The target is a Legionellaceae protein classed among the ATPases involved in biogenesis of archaeal flagella.

Target sequence: MKYTIRIMLLWCCIASAAYTNMLEINVDGKHIHVPCWFSQKKQLGAVLLVAGGSDVRSSTVLDDLVHRLAENGWMVTLLQDDKNNAIPWIKQLPSAIVTLRQKKFMKIVVLHYGDQLQQTLDYFGKPQVPKIEGLILLSAYHTQLTINKKPEINVPIFDIIGQFDHGLVKQELAIRQKMFGNNKKKYLAIEIPEIEPDYKYTRQLLFTFINGWMMKLPEFQEASPNFMYTYQYFQPRDEHVLRS

Starting minibinder: MDENIRVPVDASEEELMELYAMLLGEPKPESAEEAEEKLKKFLREHGLSELRVRPNGTIVLRRA

Structure prediction before any mutation:
Amino acid sequence: MKYTIRIMLLWCCIASAAYTNMLEINVDGKHIHVPCWFSQKKQLGAVLLVAGGSDVRSSTVLDDLVHRLAENGWMVTLLQDDKNNAIPWIKQLPSAIVTLRQKKFMKIVVLHYGDQLQQTLDYFGKPQVPKIEGLILLSAYHTQLTINKKPEINVPIFDIIGQFDHGLVKQELAIRQKMFGNNKKKYLAIEIPEIEPDYKYTRQLLFTFINGWMMKLPEFQEASPNFMYTYQYFQPRDEHVLRS
Amino acid sequence: MDENIRVPVDASEEELMELYAMLLGEPKPESAEEAEEKLKKFLREHGLSELRVRPNGTIVLRRA
């Protein structure tokens, strides 16, 4: 029975309404609203959380992380399947990134927690997707993993697992380390000790690593547009009248 | 018991300084000695006894 999943979705919506903070995005001509938490300090950037799968226990670490991030200068947005409009979170991802960039966030980080990781990797392996500054994988895995080819991901990746995460999470980290680990400038993987699942006793440590890693990311830069210098520089012998 | 905190990283001095800066989001230390000292302080503050790097490159943290 799917009532547990639906109850959790309703609970999440109720909690979001209690905060009254929503981000409007446009997906395929439909305006939908996703939960957001504004930074309580000078804004450092935005974090786009993806909760893969529907395990209730998975959401408790994300709830804690959301509050720590917001308290420390990050705007946070949570993407979930929109059942009312039949819009899965993966279709929301490009629109959310574009919306955040339009709001002048110069550091946008996507954090994928839990299942369905293949969708995120496939998306960021595409050649023409909205740019982000970093990708965090937190205890990430894919229940039906069939990776036959390394995706071409050019975004820095921070890959985080817990010592006692289940075996699929650990196996898939080892695979990703083989795929991405030769580029130490673009890939970092850590295993955090924990006594219990869901980072229960290591949430401050987890936040510290995430925040520190994100702080070091370069800010968004437009592709090098016209490099024409000032008029004083642009006066070669052969030049004619400059146009206005 | 603080004497038991280990950072057995087989890395160059520059790599150790970059490791510290990357993990903690702080300015790169001026020397490998400073980086190691600050890493050990960080581990101590979080109740951790070890930071090591597996042969495949994964950074592993452990409690005492």
């Amino acid at each position: 029975m799917k009532y547990t999943i639906r109850i959790m979705l309703l609970w999440c919506c109720i909690a979001s309404a209690a905060y009254t903070n929503m981000l409007e995005i446009n997906v395929d001509g439909k305006h939908i609203h996703v939960p957001c938490w504004f930074s309580q300090k000078k804004q450092l950037g935005a974090v786009l959380l993806v909760a893969g799968g529907s395990d209730v226990r998975s959401s408790t670490v994300l709830d804690d992380l959301v509050h720590r991030l917001a308290e420390n200068g990050w705007m946070v947005t949570l993407l979930q399947d929109d059942k009312n409009n039949a819009i899965p979170w993966i279709k929301q991802l490009p629109s959310a990134i574009v919306t955040l960039r339009q709001k002048k966030f110069m550091k946008i980080v996507v954090l994928h927690y839990g299942d369905q990781l293949q969708q995120t990797l496939d998306y960021f392996g595409k050649p023409q997707v909205p740019k982000i500054e970093g990708l965090i994988l937190l205890s990430a895995y894919h229940t039906q993993l069939t990776i036959n080819k390394k995706p071409e991901i050019n975004v820095p990746i921070f890959d985080i697992i817990g010592q006692f995460d289940h075996g699929l999470v650990k196996q898939e980290l080892a695979i990703r380390q083989k795929m991405f680990g030769n580029n130490k400038k673009k890939y970092l993987a850590i295993e955090i000790p924990e006594i219990e699942p869901d980072y229960k006793y290591t949430r401050q440590l987890l936040f510290t690593f995430i925040n520190g890693w994100m702080m070091k990311l370069p800010e968004f830069q437009e592709a090098s547009p016209n490099f024409m210098y000032t008029y004083q520089y642009f006066q070669p012998r052969d030049e004619h009248v400059l146009r206005s | 018991m603080d004497e038991n905190i280990r950072v057995p990283v087989d890395a160059s001095e520059e790599e150790l300084m970059e490791l510290y800066a990357m993990l903690l989001g702080e300015p790169k230390p001026e020397s490998a000695e400073e980086a190691e000292e600050k890493l050990k302080k960080f581990l101590r503050e979080h109740g951790l006894s070890e930071l090591r790097v597996r042969p495949n490159g994964t950074i592993v943290l452990r409690r005492a």

Nothing here was measured; all structures and effects on binding are computed.

The first candidate has phenylalanine in place of Leu24, histidine in place of Thr58 and tyrosine in place of Arg62. Here the mutations lower predicted binding sharply, so the starting design remains the template for further changes. Phe24, in the first helix, trades the target's Phe209 for Thr208. In the second strand, His58 adds contact with the target's Gln177, but Tyr62 cannot keep arginine's salt bridge to Glu191. The binder shifts, and its Arg54 also loses that glutamate.

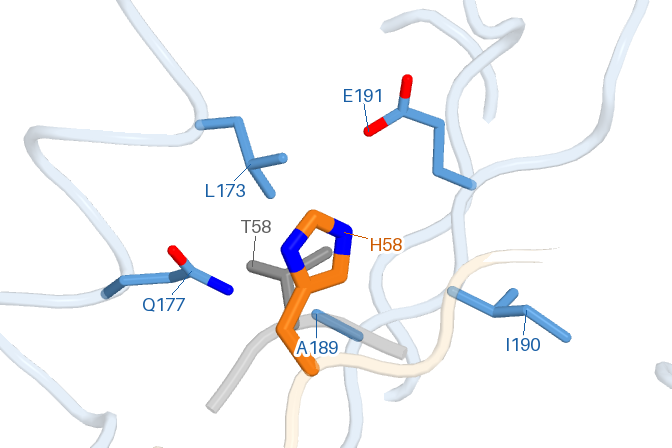
Histidine in place of Thr58 near the target's Gln177, Ala189 and Ile190, with the old side chain gray, the new one orange and target residues blue. These views use one predicted model apiece and draw its polar contacts as dashes; the discussion ignores those that don't recur across predictions.

With alanine in place of Gly57, isoleucine in place of Val60 and alanine in place of Leu61, all in the second strand, the binder is thought less able to bind. Ala57 gains a backbone hydrogen bond to the target's Ala189, while Ile60 remains peripheral. Ala61 keeps its backbone bond to the target's Glu191 but no longer reaches Phe209, probably sacrificing useful hydrophobic burial.

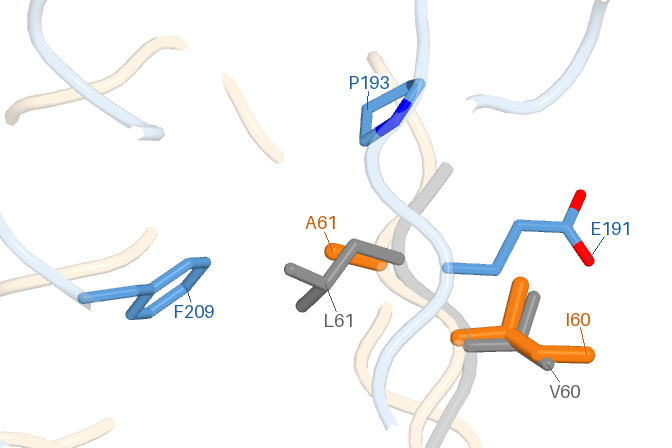
Alanine in place of Leu61 and isoleucine in place of Val60, with the target's Glu191, Pro193 and Phe209.

Carrying glutamate in place of Leu23, aspartate in place of Gly57 and histidine in place of Ile59, the modelled complex appears far less stable than the template's. No reliable placement emerges, so the new contacts are unknown. Leu23, in the first helix, lay against the target's Phe209, and Ile59 against Leu188 and Ile190; such oily surroundings would plausibly disfavor polar replacements.

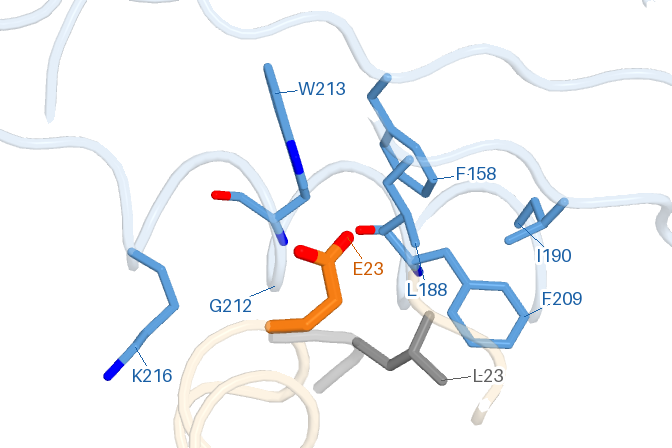
Glutamate in place of Leu23, overlaid on the template's pose near the target's Leu188, Ile190 and Phe209.

Relative to the template, isoleucine in place of Leu23, alanine in place of Gly25 and tyrosine in place of Ile59 give a poorer predicted binder. Ile23 and Tyr59 keep their predecessors' partners, and Ala25, in the loop after the first helix, settles against the target's Gly212 and Met215. The contacts do not explain the decline.

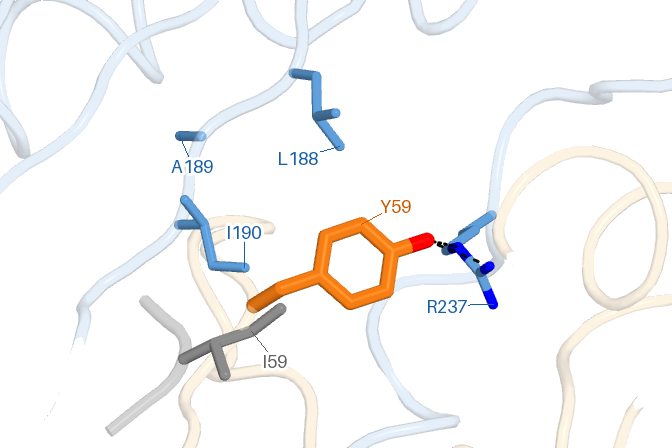
Tyrosine in place of Ile59, beside the target's Leu188, Ala189 and Ile190.

In this binder, asparagine in place of Ser12, serine in place of Ala21 and valine in place of Ile59 boost predicted binding, and the candidate becomes the template. Loop position 12 stays off the interface. Ser21, in the first helix, supplies a hydroxyl that hydrogen-bonds to the target's Lys216. Val59, well suited to a strand, gives up the target's Leu188 but retains Ile190 and the backbone pairing with Ala189 and Glu191. The binder's Glu15 also gains a salt bridge to the target's Lys184. No single mutation can be credited.

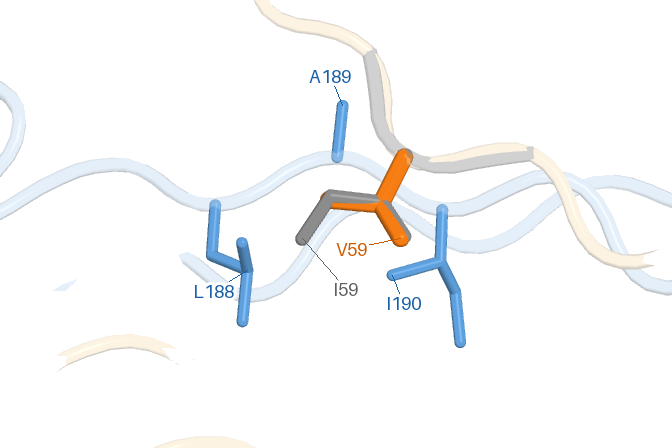
Valine in place of Ile59, beside the target's Leu188, Ala189 and Ile190.

Glutamate in place of Leu24, isoleucine in place of Phe42 and tryptophan in place of Val59 make predicted binding much weaker. Trp59 keeps valine's contacts, but Glu24 leaves the target's Phe209, and Ile42, in the second helix, loses phenylalanine's hold on Leu205, Thr208 and Phe209. Uncovering this largely hydrophobic helical face is a likely cost.

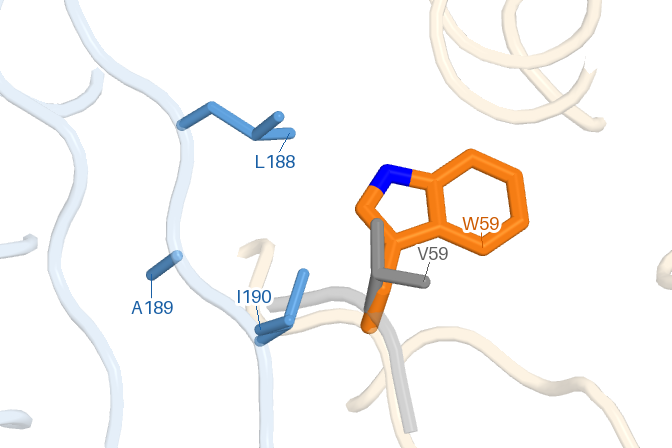
Tryptophan in place of Val59, beside the target's Leu188, Ala189 and Ile190.

Here alanine in place of Glu15, proline in place of Met22 and valine in place of Leu61 lower computed binding. Ala15 cannot form the salt bridge to the target's Lys184, although Val61 keeps leucine's partners. Pro22 loses methionine's contact with the target's Leu188 and may distort the first helix, where neighboring Ser21 loses its hydrogen bond.

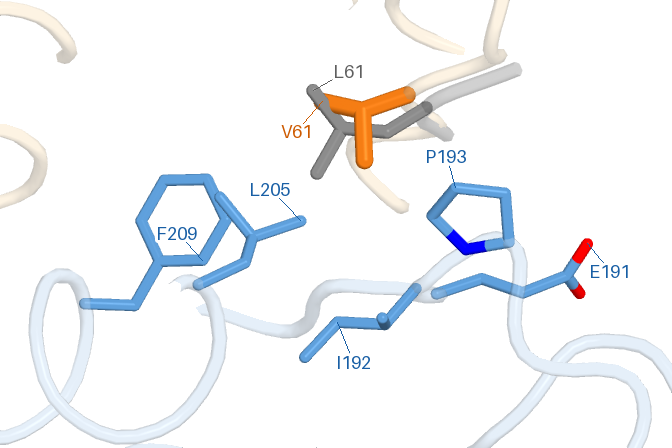
Valine in place of Leu61, with the target's Glu191, Pro193 and Phe209.

The candidate with leucine in place of Met22, leucine in place of Phe42 and phenylalanine in place of His46 is expected to bind better, and becomes the template. Leu22 moves from the target's Leu188 to Lys216 and forms a backbone hydrogen bond with Trp213. In the second helix, Leu42 retains only the target's Phe209, while Phe46 covers Gln204, Leu205 and Thr208, where histidine met just Leu205. The new ring seems to take over surface that the old one vacates. The binder's Leu23 also reaches the target's Phe158.

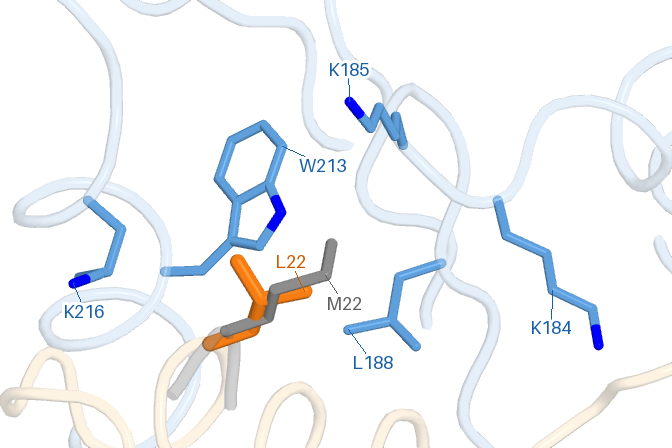
Leucine in place of Met22, with the target's Leu188, Trp213 and Lys216.

Carrying phenylalanine in place of Leu42, isoleucine in place of Thr58 and proline in place of Leu61, the complex appears less stable in the prediction. Phe42 regains the target's Leu205 and Thr208, and Ile58 reaches Leu173. However, isoleucine lacks the hydroxyl through which threonine now bonds to the target's Gln177, and proline lacks the amide hydrogen for backbone pairing with Glu191. The added packing apparently fails to compensate.

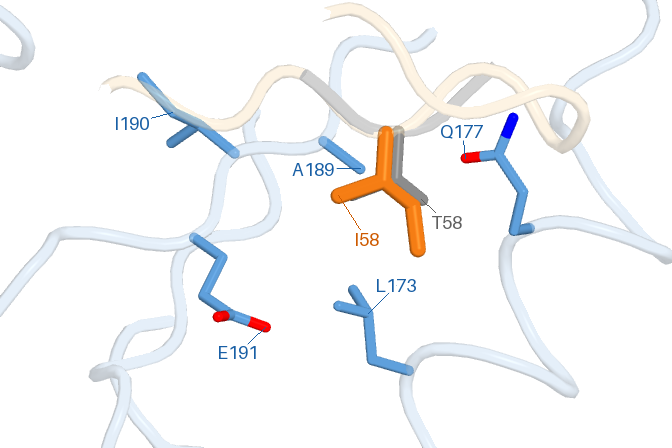
Isoleucine in place of Thr58, with the target's Leu173, Gln177 and Ile190.

Arginine in place of Met17, isoleucine in place of Leu19 and proline in place of Leu61 yield a far poorer predicted binder than the template. The first-helix positions 17 and 19 have little or no target contact before or after. Pro61 again loses the backbone bond to the target's Glu191, and this time Phe209 too, suggesting that proline disrupts the strand pairing.

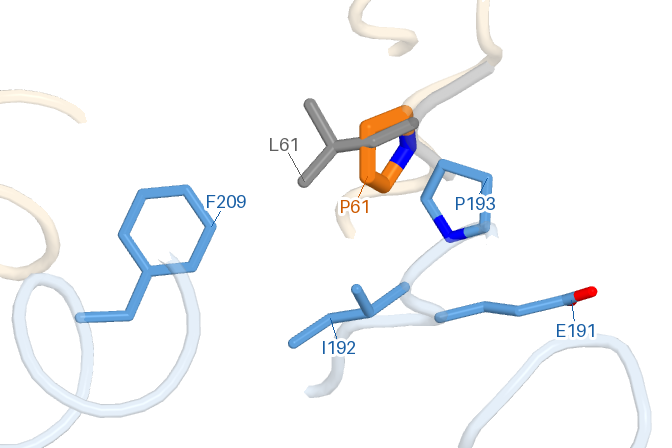
Proline in place of Leu61, with the target's Glu191, Pro193 and Phe209.

Methionine in place of Leu23, lysine in place of Leu42 and leucine in place of Gly57 greatly reduce modelled binding. Met23 keeps the target's Phe209 but loses Phe158, and charged Lys42 abandons Phe209. Leu57 gains the target's Leu188 and a backbone bond to Ala189, yet the nearby binder residues Arg54 and Asn56 lose polar links, perhaps because added bulk disturbs the turn.

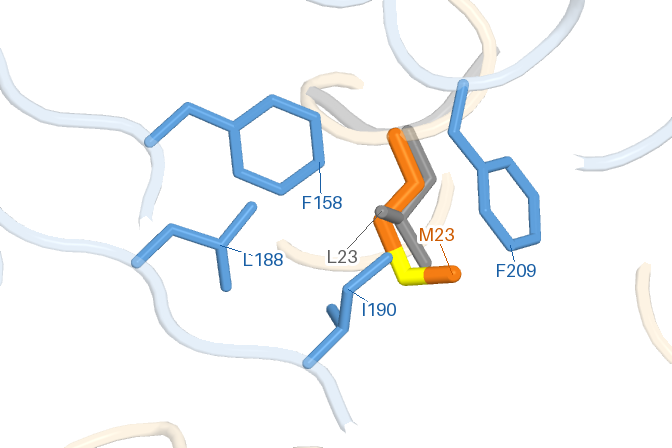
Methionine in place of Leu23, with the target's Phe158 and Phe209.

Arginine in place of Thr58, arginine in place of Val60 and asparagine in place of Arg62 make predicted binding weaker. Arg58 still hydrogen-bonds to the target's Gln177 but leaves Ile190. Arg60 gains a salt bridge to the target's Glu191, while the binder's positions 54 and 62 lose theirs and the pose moves. The extra positive charge seems to reshuffle interactions more than add to them.

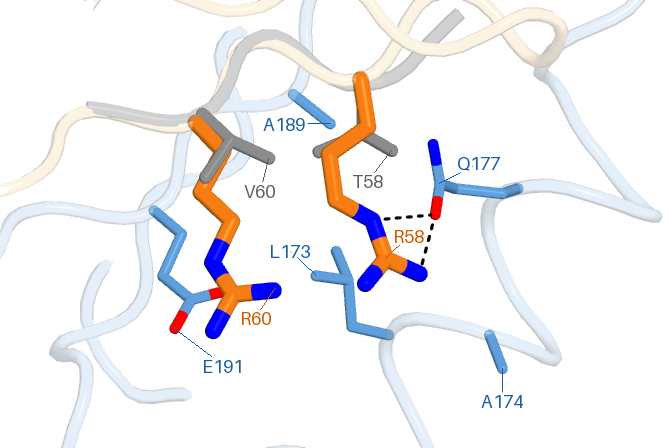
Arginine in place of Thr58 and of Val60 near the target's Gln177 and Glu191, with the template overlaid on the new pose.

Here leucine in place of Phe46, leucine in place of Gly57 and glutamine in place of Arg62 lower expected binding steeply. The binder cannot be placed with confidence. The mutations remove the ring covering the target's Leu205, the glycine's flexibility and a charge facing Glu191, and any of these could matter.

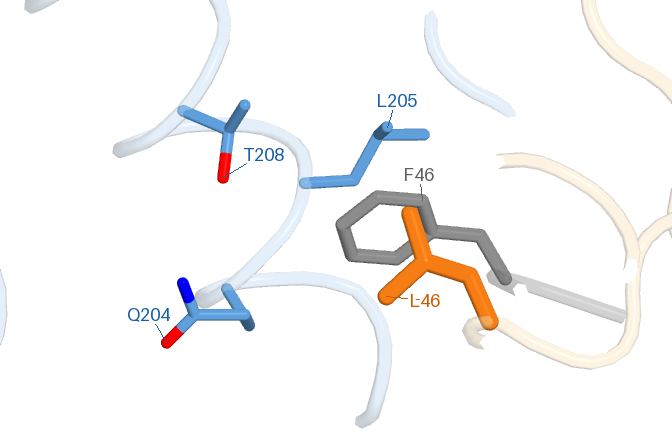
Leucine in place of Phe46, with the target's Gln204, Leu205 and Thr208.

With aspartate in place of Glu15, glutamine in place of Leu23 and valine in place of Pro27, the binder is predicted to be much less able to bind. Asp15 preserves the salt bridge to the target's Lys184, and loop position 27 loses only a glancing contact. Gln23 withdraws from the target's Phe158 and Phe209, making its polar amide the likeliest cause.

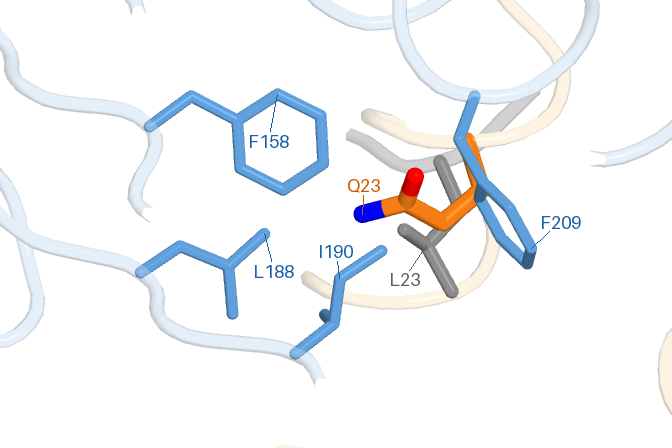
Glutamine in place of Leu23, with the target's Phe158 and Phe209.

Carrying phenylalanine in place of Leu19, tyrosine in place of Leu22 and glutamine in place of Leu23, the computed complex appears far less stable. The binder shifts, and Phe19 engages the target's Leu188, Ile190 and Phe234. Tyr22 loses the backbone bond to the target's Trp213, and Gln23 keeps Phe209 but not Phe158. New aromatic contacts evidently do not rescue this altered first helix.

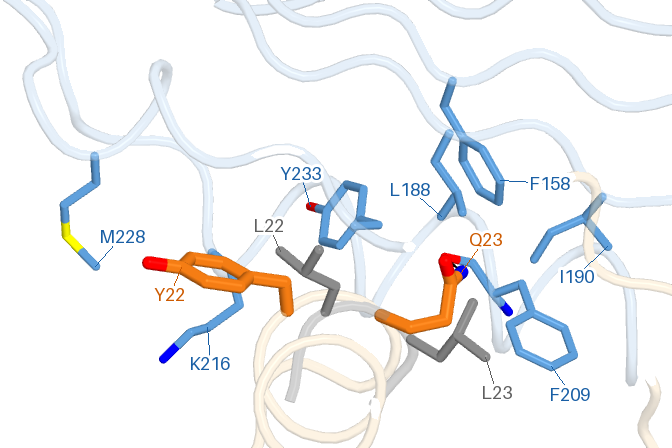
Glutamine in place of Leu23 and tyrosine in place of Leu22 near the target's Phe158, Phe209 and Lys216, with the template overlaid on the new pose.

Relative to the template, glutamine in place of Glu15, phenylalanine in place of Leu61 and asparagine in place of Arg62 give a roughly equivalent predicted binder, and are not carried forward. Salt bridges to the target's Lys184 and Glu191 disappear, though Asn62 hydrogen-bonds to Gln163. In a shifted pose, Phe61 keeps the backbone pairing and nestles against the target's Ile190, Ile192 and Phe209, possibly offsetting those losses.

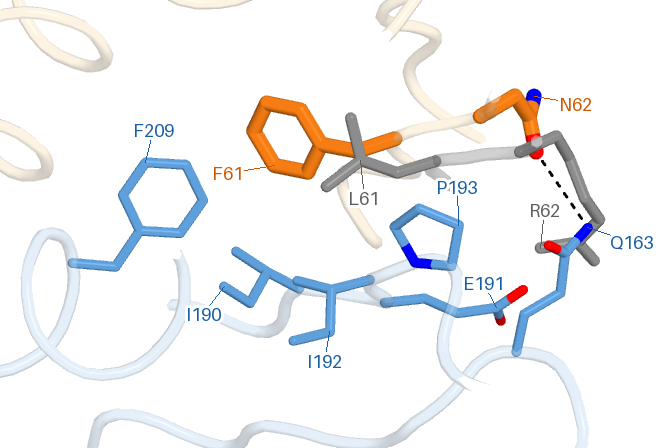
Phenylalanine in place of Leu61 and asparagine in place of Arg62, with the target's Gln163, Ile190, Ile192 and Phe209.

Lysine in place of Leu22, alanine in place of Leu24 and phenylalanine in place of Leu61 do not appreciably alter predicted binding, so the template stays. Lys22 keeps the backbone bond to the target's Trp213 and, leaving Lys216, hydrogen-bonds to the backbone of Lys184 and Lys185. Position 24 is marginal before and after. Phe61 adds the target's Ile190 to leucine's contacts, while the binder's Val59 loses it, which suggests an even exchange.

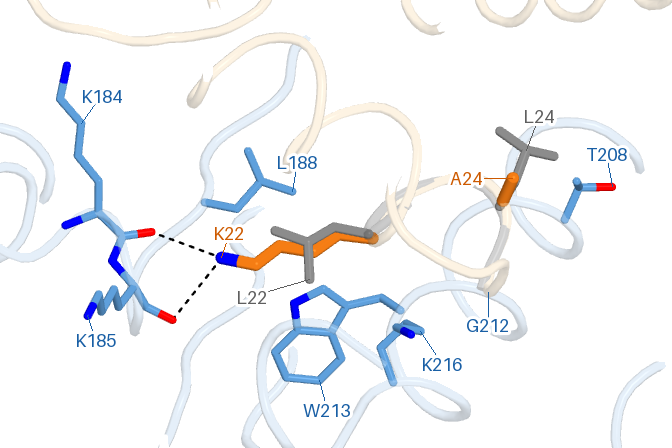
Lysine in place of Leu22 and alanine in place of Leu24, with the target's Lys184, Lys185, Gly212 and Trp213.

The best design is the eighth candidate, carrying Asn12, Ser21, Leu22, Leu42, Phe46 and Val59. It has a confidently modelled interface and is predicted to bind far better than the starting design.

Final sequence: MDENIRVPVDANEEELMELYSLLLGEPKPESAEEAEEKLKKLLREFGLSELRVRPNGTVVLRRA

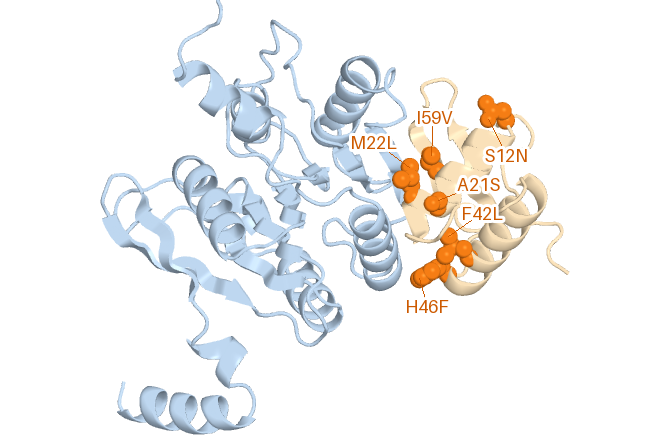
The final complex, with the target pale blue, the binder pale orange and side chains that differ from the start as orange spheres.

The predictions favor a binder that pairs a strand with the target's Ala189 and Glu191 and covers the adjoining hydrophobic surface. On that strand they favor a compact aliphatic residue such as valine at 59, and leucine or phenylalanine at 61. The binder's helices do best with leucine at 23 against the target's Phe158 and Phe209, leucine at 42 against Phe209, and phenylalanine at 46 over Leu205 and Thr208.

Around this core, the favored design pairs its Ser21 with the target's Lys216, Thr58 with Gln177, Glu15 with Lys184, and Arg54 and Arg62 with Glu191, although the charges at 15 and 62 appear dispensable in one candidate bearing Phe61. The predictions argue against polar residues at binder positions 23 and 42, aromatics at 59, proline or small side chains at 61, and replacing Gly57. Because every candidate combines mutations, these preferences remain inferences.